# Mutating an antibody Fv against ribosomal protein uL23

An aspartate on a short loop between a helix and a strand marks the centre of this site, offering both a carboxylate and exposed backbone to a binder. The target is bacterial uL23, a protein of the large ribosomal subunit, and the binder is an antibody Fv.

Target sequence: MKVLHNIVKSPCLTEKSSRLQEADGAIAFKVDPRANKIEIGQAVEQLFDVKVAAVRTTMVRGKKKRVGLKSVGRTSDWKKAYITLSEGEIDFLAEL

Starting Fv: VH: EVQLQQSGTVLARPGTSVKMSCKASGYNFALHYIHWVKQRPGQGLEWIGSIYPKNGKTNYKQKFKGKAKLTAVTSASTAYMEVNSLTNEDSAVYYCTRRSYKYQTFYWGQGTLVTVSA VL: DIQMTQTTSSLSASLGDRVTIGCRASQDVSIYLNWYQQKPDGAVRLLIYYADSLASGVPSRFSGSGSGTHFSLTISNLEQEDIGTYFCHQDYSDRWTFGSGTKLEIK

Structure prediction before any mutation:
């Protein structure tokens, strides 16, 4: 099993993720792209002492890097996870 | 440390009711379900129901709807179960318990023994 | 509700044996399957959570496997202290269910 903090990277606080949280109660995280839905759910449960009802994931393509006018590659692709809870609350504003 | 402390042994007559308690400490009582489990002598574990103390949401096994009533008082960090219309089939040990995913365990109360006799 | 079936109600084995206890769910419970040991004195101890993860302080001779609907608990190198009744338990749904238990005795 992967180390818990390595799977869950950071919360995602975008306008889209805020709308999903309001509508569905879904909470968004940046996660290890190699982690599957079960691993992500376990990591969230253990990290925040909550129960996960659902995990949904999507891959987010990395952005191009530039130095001056020269393109020099891309940022890494990353995985976004949307988490719905059945027990407990996550308050990422209270700092981890 | 997390503890669930249950009320003491009850000797009861058929047709009466009993209300037992489960006092929690060491965690945020409001944000975690308390589950109640029955065990008759020599029998397995039987889930009765659960309560989410923050909003009072309850779930019951069908056979216990109307038989058991779960409540919680968040200011006292205490959950309660009332079992009505007692019969010999209600003689059992009743446990309260909580699942902790952070600590990878279930915290169990010590059990409340209820004996129903004529 | 999700039914949890343990078809073996009792099991007799010798010290040092390897025993396997099965548990079947009537619906997919993913990995949310726990194993408990209840000692003859009534004390209940968690052995396995998330189907195959060993609980803190539990000897490594205990192991779990499975996902979905078919699960097993294996005890290797059976010891006298392993006498008791073993229950599977699903907490996948808000409505918990337990297996009926498998009583383990040492010859």
């Amino acid at each position: 099993m992967k180390v818990l903090h390595n799977i869950v990277k950071s919360p995602c606080l975008t306008e889209k993720s805020s709308r999903l949280q309001e509508a569905d109660g879904a909470i968004a995280f940046k996660v290890d792209p190699r982690a599957n839905k079960i691993e992500i759910g376990q990591a969230v449960e253990q990290l925040f002492d909550v129960k996960v009802a659902a995990v949904r994931t999507t891959m987010v393509r990395g952005k191009k890097k530039r130095v001056g006018l020269k393109s020099v590659g891309r940022t890494s692709d990353w995985k976004k996870a949307y988490i719905t809870l059945s027990e407990g609350e996550i308050d990422f504003l209270a700092e981890l | 440390e997390v503890q669930l402390q249950q009320s003491g042994t009850v000797l009861a007559r058929p047709g009466t009711s009993v209300k037992m308690s489960c006092k929690a400490s060491g965690y945020n009582f409001a944000l975690h379900y308390i589950h109640w489990v029955k065990q008759r002598p020599g029998q397995g574990l039987e889930w009765i129901g659960s309560i989410y103390p923050k909003n009072g949401k309850t779930n019951y096994k069908q056979k216990f709807k109307g038989k058991a009533k779960l409540t919680a008082v968040t200011s006292a960090s205490t959950a309660y179960m009332e079992v009505n219309s007692l019969t010999n089939e209600d003689s059992a040990v009743y446990y309260c318990t909580r699942r902790s995913y952070k600590y990878q365990t279930f915290y169990w109360g010590q059990g409340t023994l209820v004996t129903v006799s004529a | 509700d999700i039914q949890m079936t343990q078809t073996t109600s009792s099991l007799s084995a010798s010290l040092g044996d390897r025993v396997t206890i099965g548990c079947r769910a009537s619906q997919d419970v993913s990995i949310y399957l726990n194993w408990y040991q209840q000692k003859p004195d009534g004390a209940v101890r968690l052995l396995i959570y998330y189907a195959d993860s060993l609980a803190s302080g539990v000897p490594s001779r205990f192991s779990g496997s499975g996902s979905g609907t078919h699960f097993s608990l294996t005890i290797s190198n059976l010891e006298q202290e392993d006498i008791g009744t073993y229950f599977c338990h699903q907490d996948y749904s808000d409505r918990w269910t337990f297996g009926s238990g498998t009583k383990l005795e040492i010859k």

Numbering runs sequentially along each chain rather than following an antibody scheme. Binder residues carry a VH or VL label, and unlabelled residues are the target's. Every structure and binding outcome here is computed, and none has been measured.

In the starting model, VH CDR-H3 meets that aspartate, D49. To one side, VH CDR-H1 and CDR-H2 cover the loop holding E87, G88 and E89. To the other, VL faces helix residues I38, Q42, E45 and Q46, along with K51 on the strand. Each design is compared with the parent sequence, meaning the best one so far.

## 1. VH Y33N

VH Y33N is expected to enhance affinity. The CDR-H1 tyrosine rests against E87 and hydrogen-bonds to it through the backbone. Asparagine keeps both interactions and adds a side-chain hydrogen bond, while VH K54 settles against E89. A short amide donor probably suits this carboxylate better than a bulky ring. The mutation joins the parent sequence.

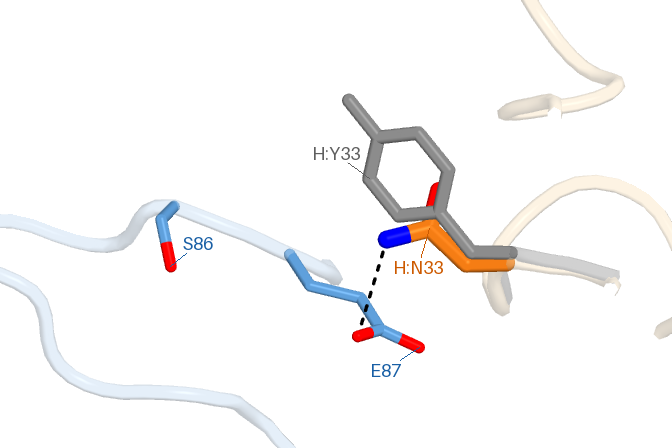
VH Y33N beside S86 and E87, with the old side chain in gray, the new one in orange and target residues in blue. Dashes in these pictures mark polar contacts in a single prediction; the text goes by what most predictions agree on, which may be fewer bonds.

## 2. VH Y103E

VH Y103E is predicted to be neutral. Neither residue makes steady contact with the target from this CDR-H3 position, which may be why a new negative charge is tolerated near an acidic site. Elsewhere, VH Y101 gains contact with D49, VH S100 loses a hydrogen bond to it, and VL Y50 leaves Q46. The parent sequence stays as it is.

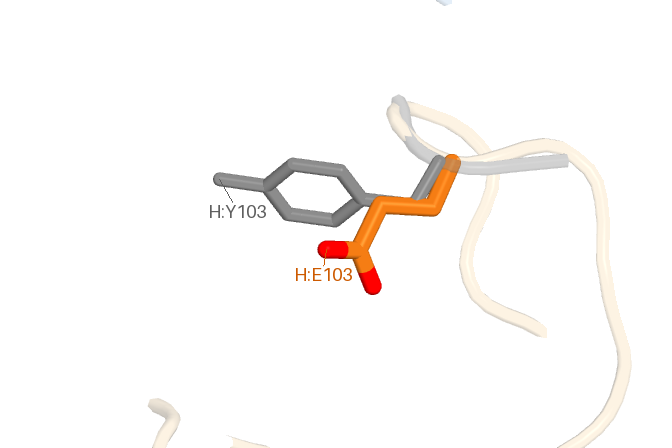
VH Y103E, with no target residue near enough to draw.

## 3. VH K102R

With VH K102R, predicted affinity falls sharply. Arginine lies against D49 and bonds to it through the backbone, just as lysine does. Around it, VH Y101 gains contact with D49, but the hydrogen bonds from VH S100 to D49 and from VL Y32 to E45 disappear, as does the contact between VH Q104 and Q46. The larger guanidinium group may unsettle its neighbours in this version of CDR-H3. The design is dropped.

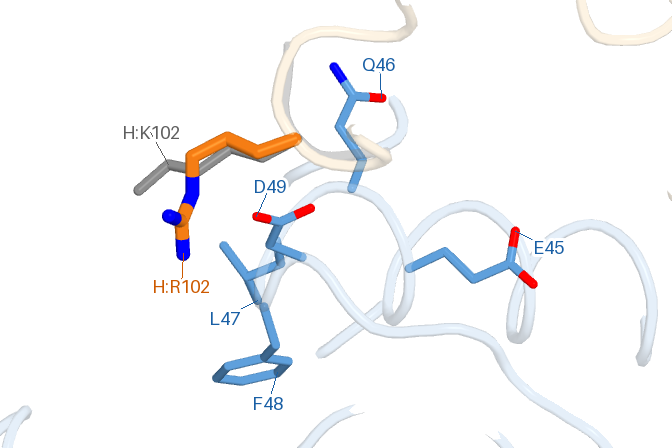
VH K102R with the target stretch from E45 to D49.

## 4. VH R98F + Y101W + K102R

The modelled interaction gets stronger with VH R98F + Y101W + K102R, all in CDR-H3. Phenylalanine gives up the VH R98 salt bridge to D49 and finds no lasting contact. Tryptophan keeps the tyrosine's backbone bond to D49 and extends its coverage from E45 and K51 to include D49 and V50. VH R102 holds on to D49 and now also donates a hydrogen bond to the L47 backbone.

Nearby, VH H32 trades its close fit against D49 for hydrogen bonds to D49 and E87. VH N33 loses its backbone bond to E87, and VH S100 its bond to D49.

Since VH K102R alone is predicted to be deleterious, its effect seems either to depend on its neighbours or to be outweighed by them. The broader indole is a plausible contributor, but no single mutation can take the credit. All three enter the parent sequence.

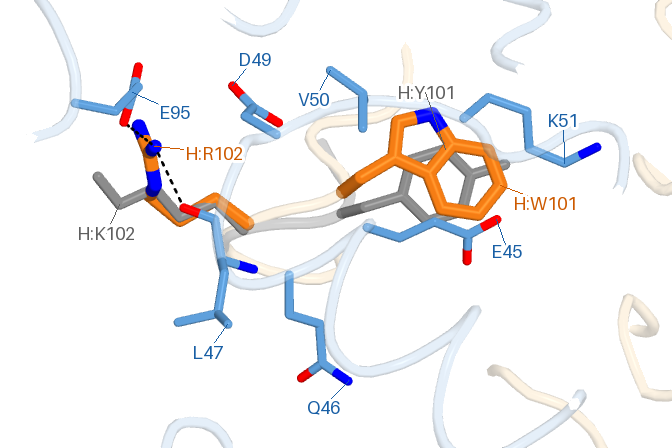
VH Y101W + K102R with target residues including E45, L47, D49, V50 and K51.

## 5. VH L31M + H32N + VL S30R

VH L31M + H32N + VL S30R gives a poorer predicted binder. Methionine sits against E89 much as leucine does, and the CDR-L1 change swaps a glancing contact with I38 for one with A53. VH N32 only brushes D49, losing the histidine's bonds to D49 and E87. VH N33 also lets go of E87, and VH Y52 of G88, although new bonds link VH Y52 to E89 and VH W101 to E87. Disruption of the CDR-H1 polar network is a likely cause, though the mutations are not tested apart. None is kept.

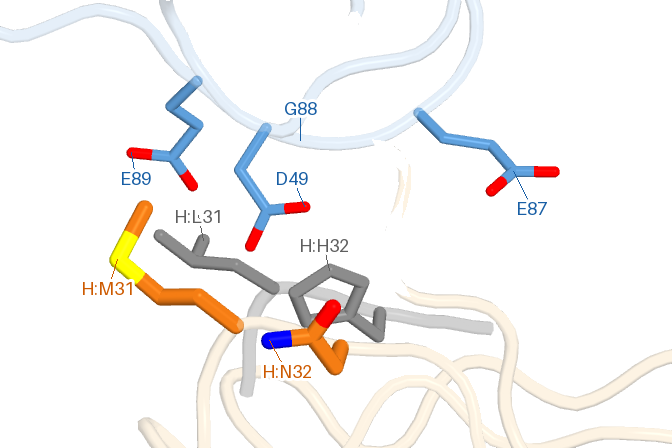
VH L31M + H32N near D49, E87, G88 and E89.

## 6. VL Y32D

VL Y32D is expected to reduce affinity. This CDR-L1 tyrosine hydrogen-bonds to E45 and lays its ring against E45 and K51, whereas aspartate makes no steady contact. It is probably too short to fill the space, and its charge is a poor match for E45. A new bond from VH W101 to E87 does not compensate, so the tyrosine stays.

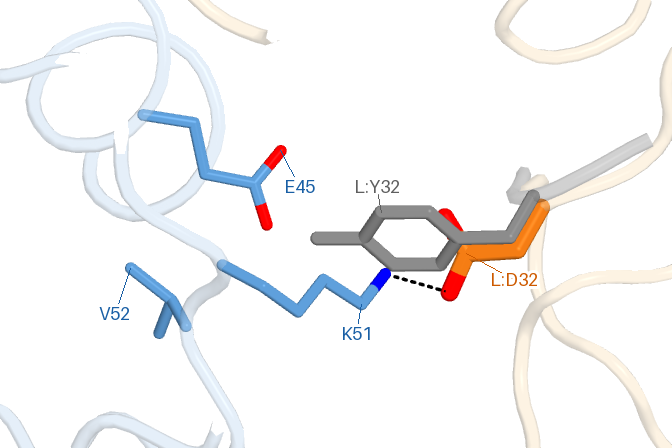
VL Y32D facing E45, K51 and V52.

## 7. VH S100G

VH S100G is predicted to be strongly deleterious. The serine only grazes D49 in the parent sequence, yet the glycine variant cannot be placed reliably on the target. Direct contacts do not explain so large an effect. One possibility is that glycine loosens CDR-H3 just ahead of VH W101 and R102. Serine is retained.

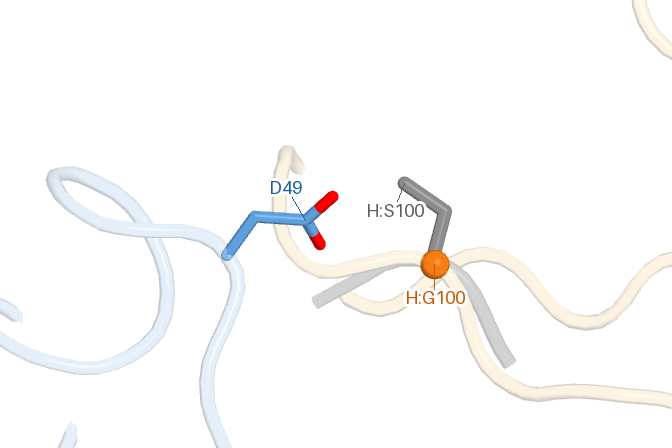
VH S100G near D49, with the variant laid onto the parent's pose.

## 8. VH L31K + Q104Y + VL Y32H

The modelled interaction gets much weaker with VH L31K + Q104Y + VL Y32H. Despite its complementary charge, lysine only skims E87, G88 and E89, where leucine rests against E89. VH Y104 preserves the contact with Q46. VL H32 hardly reaches E45, giving up the tyrosine's hydrogen bond and its contact with K51. VH N33 regains its backbone bond to E87, but VH Y52 loses G88. Looser contact on both flanks may add up to the large loss, and the design is set aside.

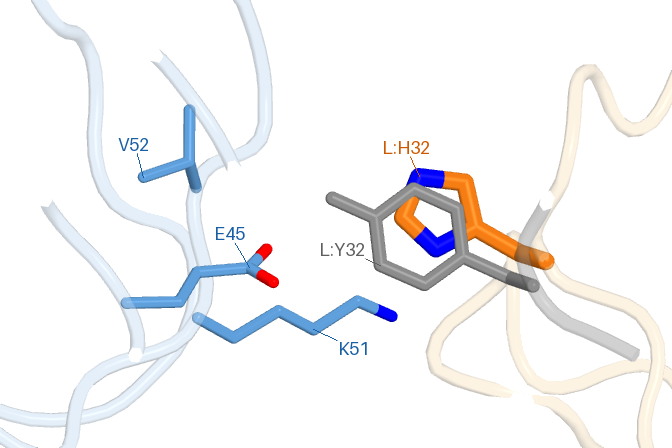
VL Y32H alongside E45, K51 and V52.

## 9. VL Y50N + D91S + Y92R

Predicted affinity falls steeply for VL Y50N + D91S + Y92R. In the parent sequence, VL Y50 of CDR-L2 leans on Q42 and hydrogen-bonds to E45. In CDR-L3, VL D91 lightly contacts K51 and VL Y92 bonds to it through the backbone. The variant has no dependable binding geometry, so its contacts cannot be read. Losing the ring against the helix is one plausible cause. The parent sequence is unchanged.

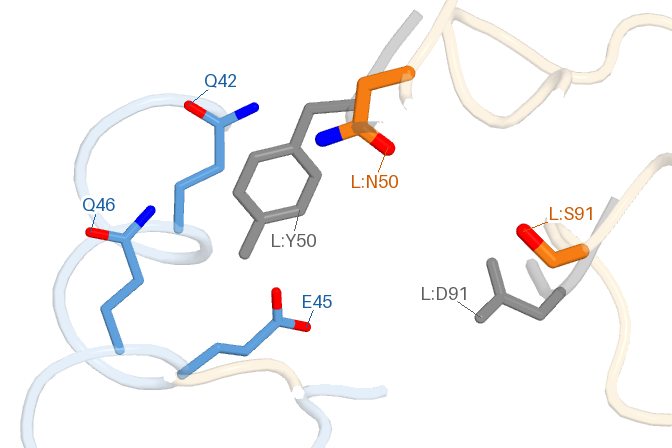
VL Y50N + D91S with Q42, E45 and Q46.

## 10. VH S100N + VL Y32N + Y50R

VH S100N + VL Y32N + Y50R is a poorer predicted binder. VH N100 remains at the fringe of D49. VL R50 keeps the Q42 contact and replaces the hydrogen bond to E45 with a salt bridge, and VH N33 recovers its backbone bond to E87. VL N32, however, loses hold of both E45 and K51. That echoes design 6 and suggests that the new ion pair cannot make up for the missing VL Y32 ring. Nothing carries forward.

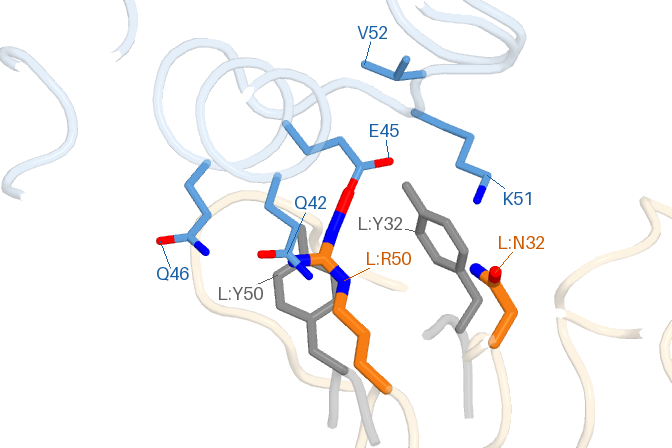
VL Y50R + Y32N beside Q42, E45, Q46, K51 and V52.

## 11. VH H32Y + N33R + VL Y50I

VH H32Y + N33R + VL Y50I is expected to reduce affinity greatly. The original side chains hydrogen-bond to D49, E87 and E45 between them, and the variant yields no trustworthy placement. The larger CDR-H1 residues may crowd the E87 loop, and isoleucine has no hydroxyl to offer E45, but their shares of the loss are unknown. All three are discarded.

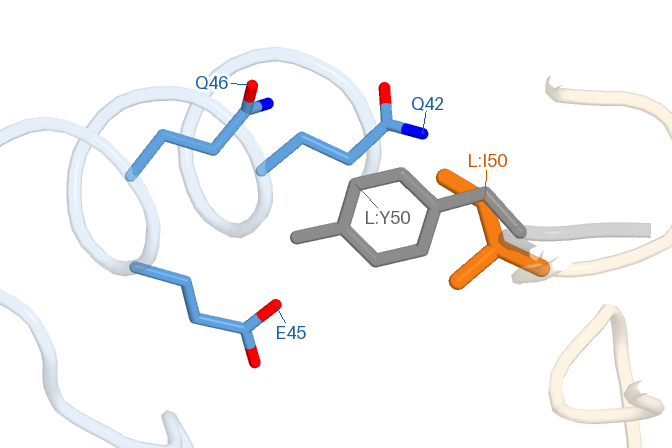
VL Y50I near Q42, E45 and Q46, with the variant superimposed on the parent's pose.

## 12. VH L31N + K54R + W101R

VH L31N + K54R + W101R makes a far poorer predicted binder. In the parent sequence, VH L31 and K54 both meet E89, the lysine forming a salt bridge, while VH W101 spans E45, D49, V50 and K51. The variant's position is too uncertain to assign contacts. Arginine probably replaces the broad indole surface poorly and may be repelled by K51, although the changes at E89 could matter too. The parent sequence stands.

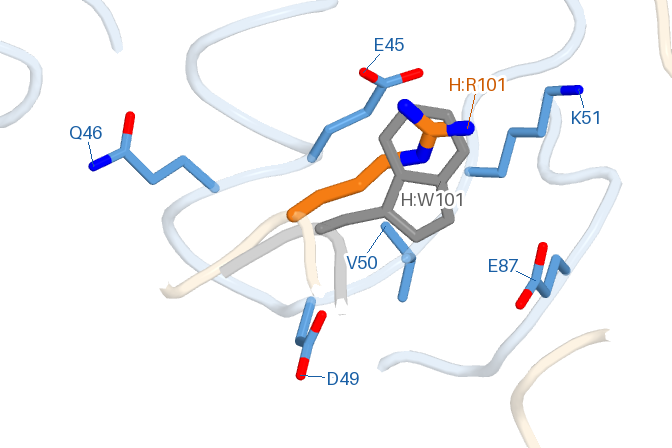
VH W101R among E45, Q46, D49, V50, K51 and E87.

## 13. VL Y92R

Predicted affinity holds about level with VL Y92R. The hydrogen bond to K51 comes from the binder's backbone, so arginine can make it as tyrosine does. VH N33 also regains its backbone bond to E87. This suggests that the loss in design 9 involves VL Y50N, VL D91S or the combined changes, rather than this mutation alone. With no clear gain, it is not adopted.

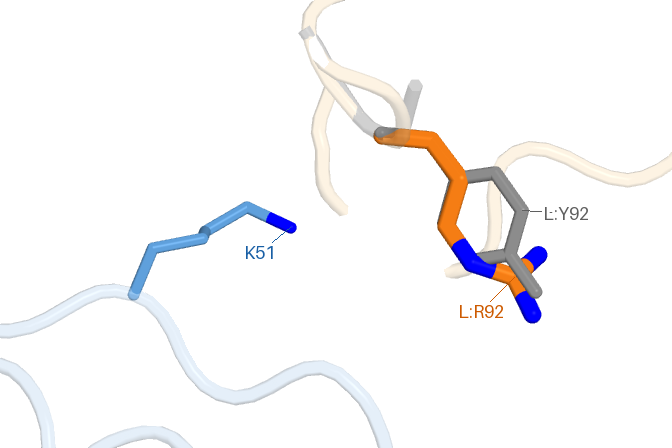
VL Y92R next to K51.

## 14. VL S30N

VL S30N leaves the modelled interaction essentially unchanged. Serine and asparagine both make only passing contact with I38, consistent with a rim position in CDR-L1 that accepts either small polar residue. The parent sequence keeps serine.

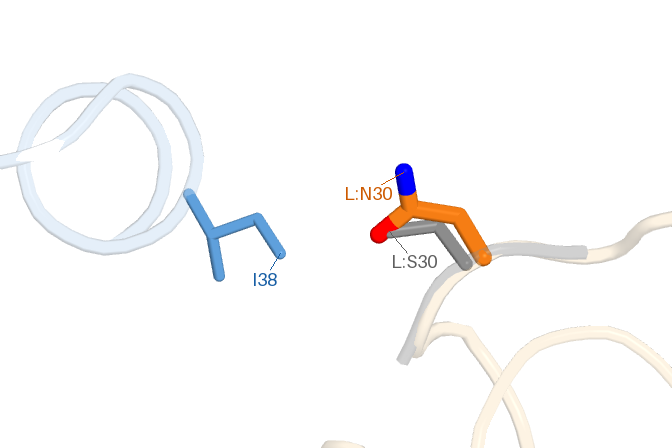
VL S30N next to I38.

## 15. VL Y49F

The framework mutation VL Y49F is predicted to be neutral. Neither ring engages the target steadily, so the hydroxyl appears to contribute little to the interface. The mutation is not carried forward.

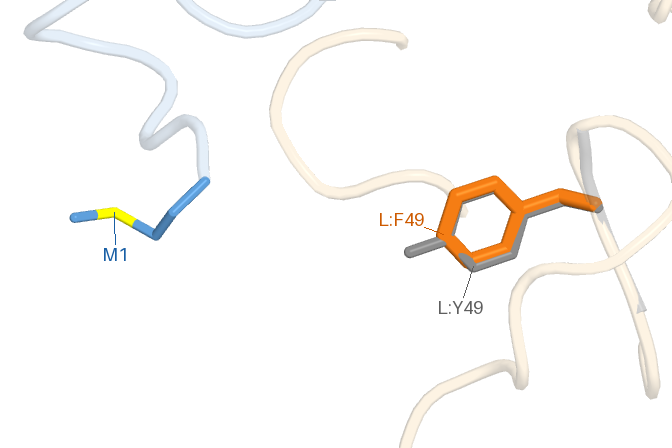
VL Y49F with target residue M1.

## The resulting Fv

The best overall is design 4, which carries VH Y33N + R98F + Y101W + K102R. It is a far better predicted binder than the starting Fv, with an interface modelled at moderate confidence.

Final Fv: VH: EVQLQQSGTVLARPGTSVKMSCKASGYNFALHNIHWVKQRPGQGLEWIGSIYPKNGKTNYKQKFKGKAKLTAVTSASTAYMEVNSLTNEDSAVYYCTFRSWRYQTFYWGQGTLVTVSA VL: DIQMTQTTSSLSASLGDRVTIGCRASQDVSIYLNWYQQKPDGAVRLLIYYADSLASGVPSRFSGSGSGTHFSLTISNLEQEDIGTYFCHQDYSDRWTFGSGTKLEIK

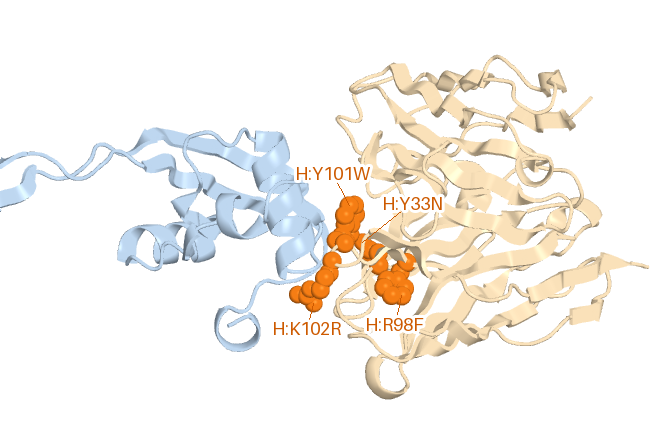
The whole final complex, with the target in pale blue, the binder in pale orange and side chains that differ from the start as orange spheres.

## What this target wants from a binder

At the centre, the predictions favor a broad aromatic at VH 101, covering E45 and the stretch from D49 to K51, with the backbone of VH 101 and 102 bonding to D49. Arginine at VH 102 is favored only in the company of VH F98 and W101, a combination that does without the original salt bridge to D49.

Along the acidic loop, the models prefer compact hydrogen-bonding residues, VH H32 and N33, supported by VH Y52 at G88 and by VH L31 and K54 at E89. Against the helix, they favor tyrosines at VL 32 and 50, each supplying a ring for contact and a hydroxyl for E45. The evidence is clearest for VL Y32, which is also mutated on its own.

VH 103 and VL 30, 49 and 92 tolerate the single mutations tried, without predicted gain. The predictions argue against glycine at VH 100, smaller polar residues at VL 32, and trading well-fitted side chains for positive charge simply because the site is acidic.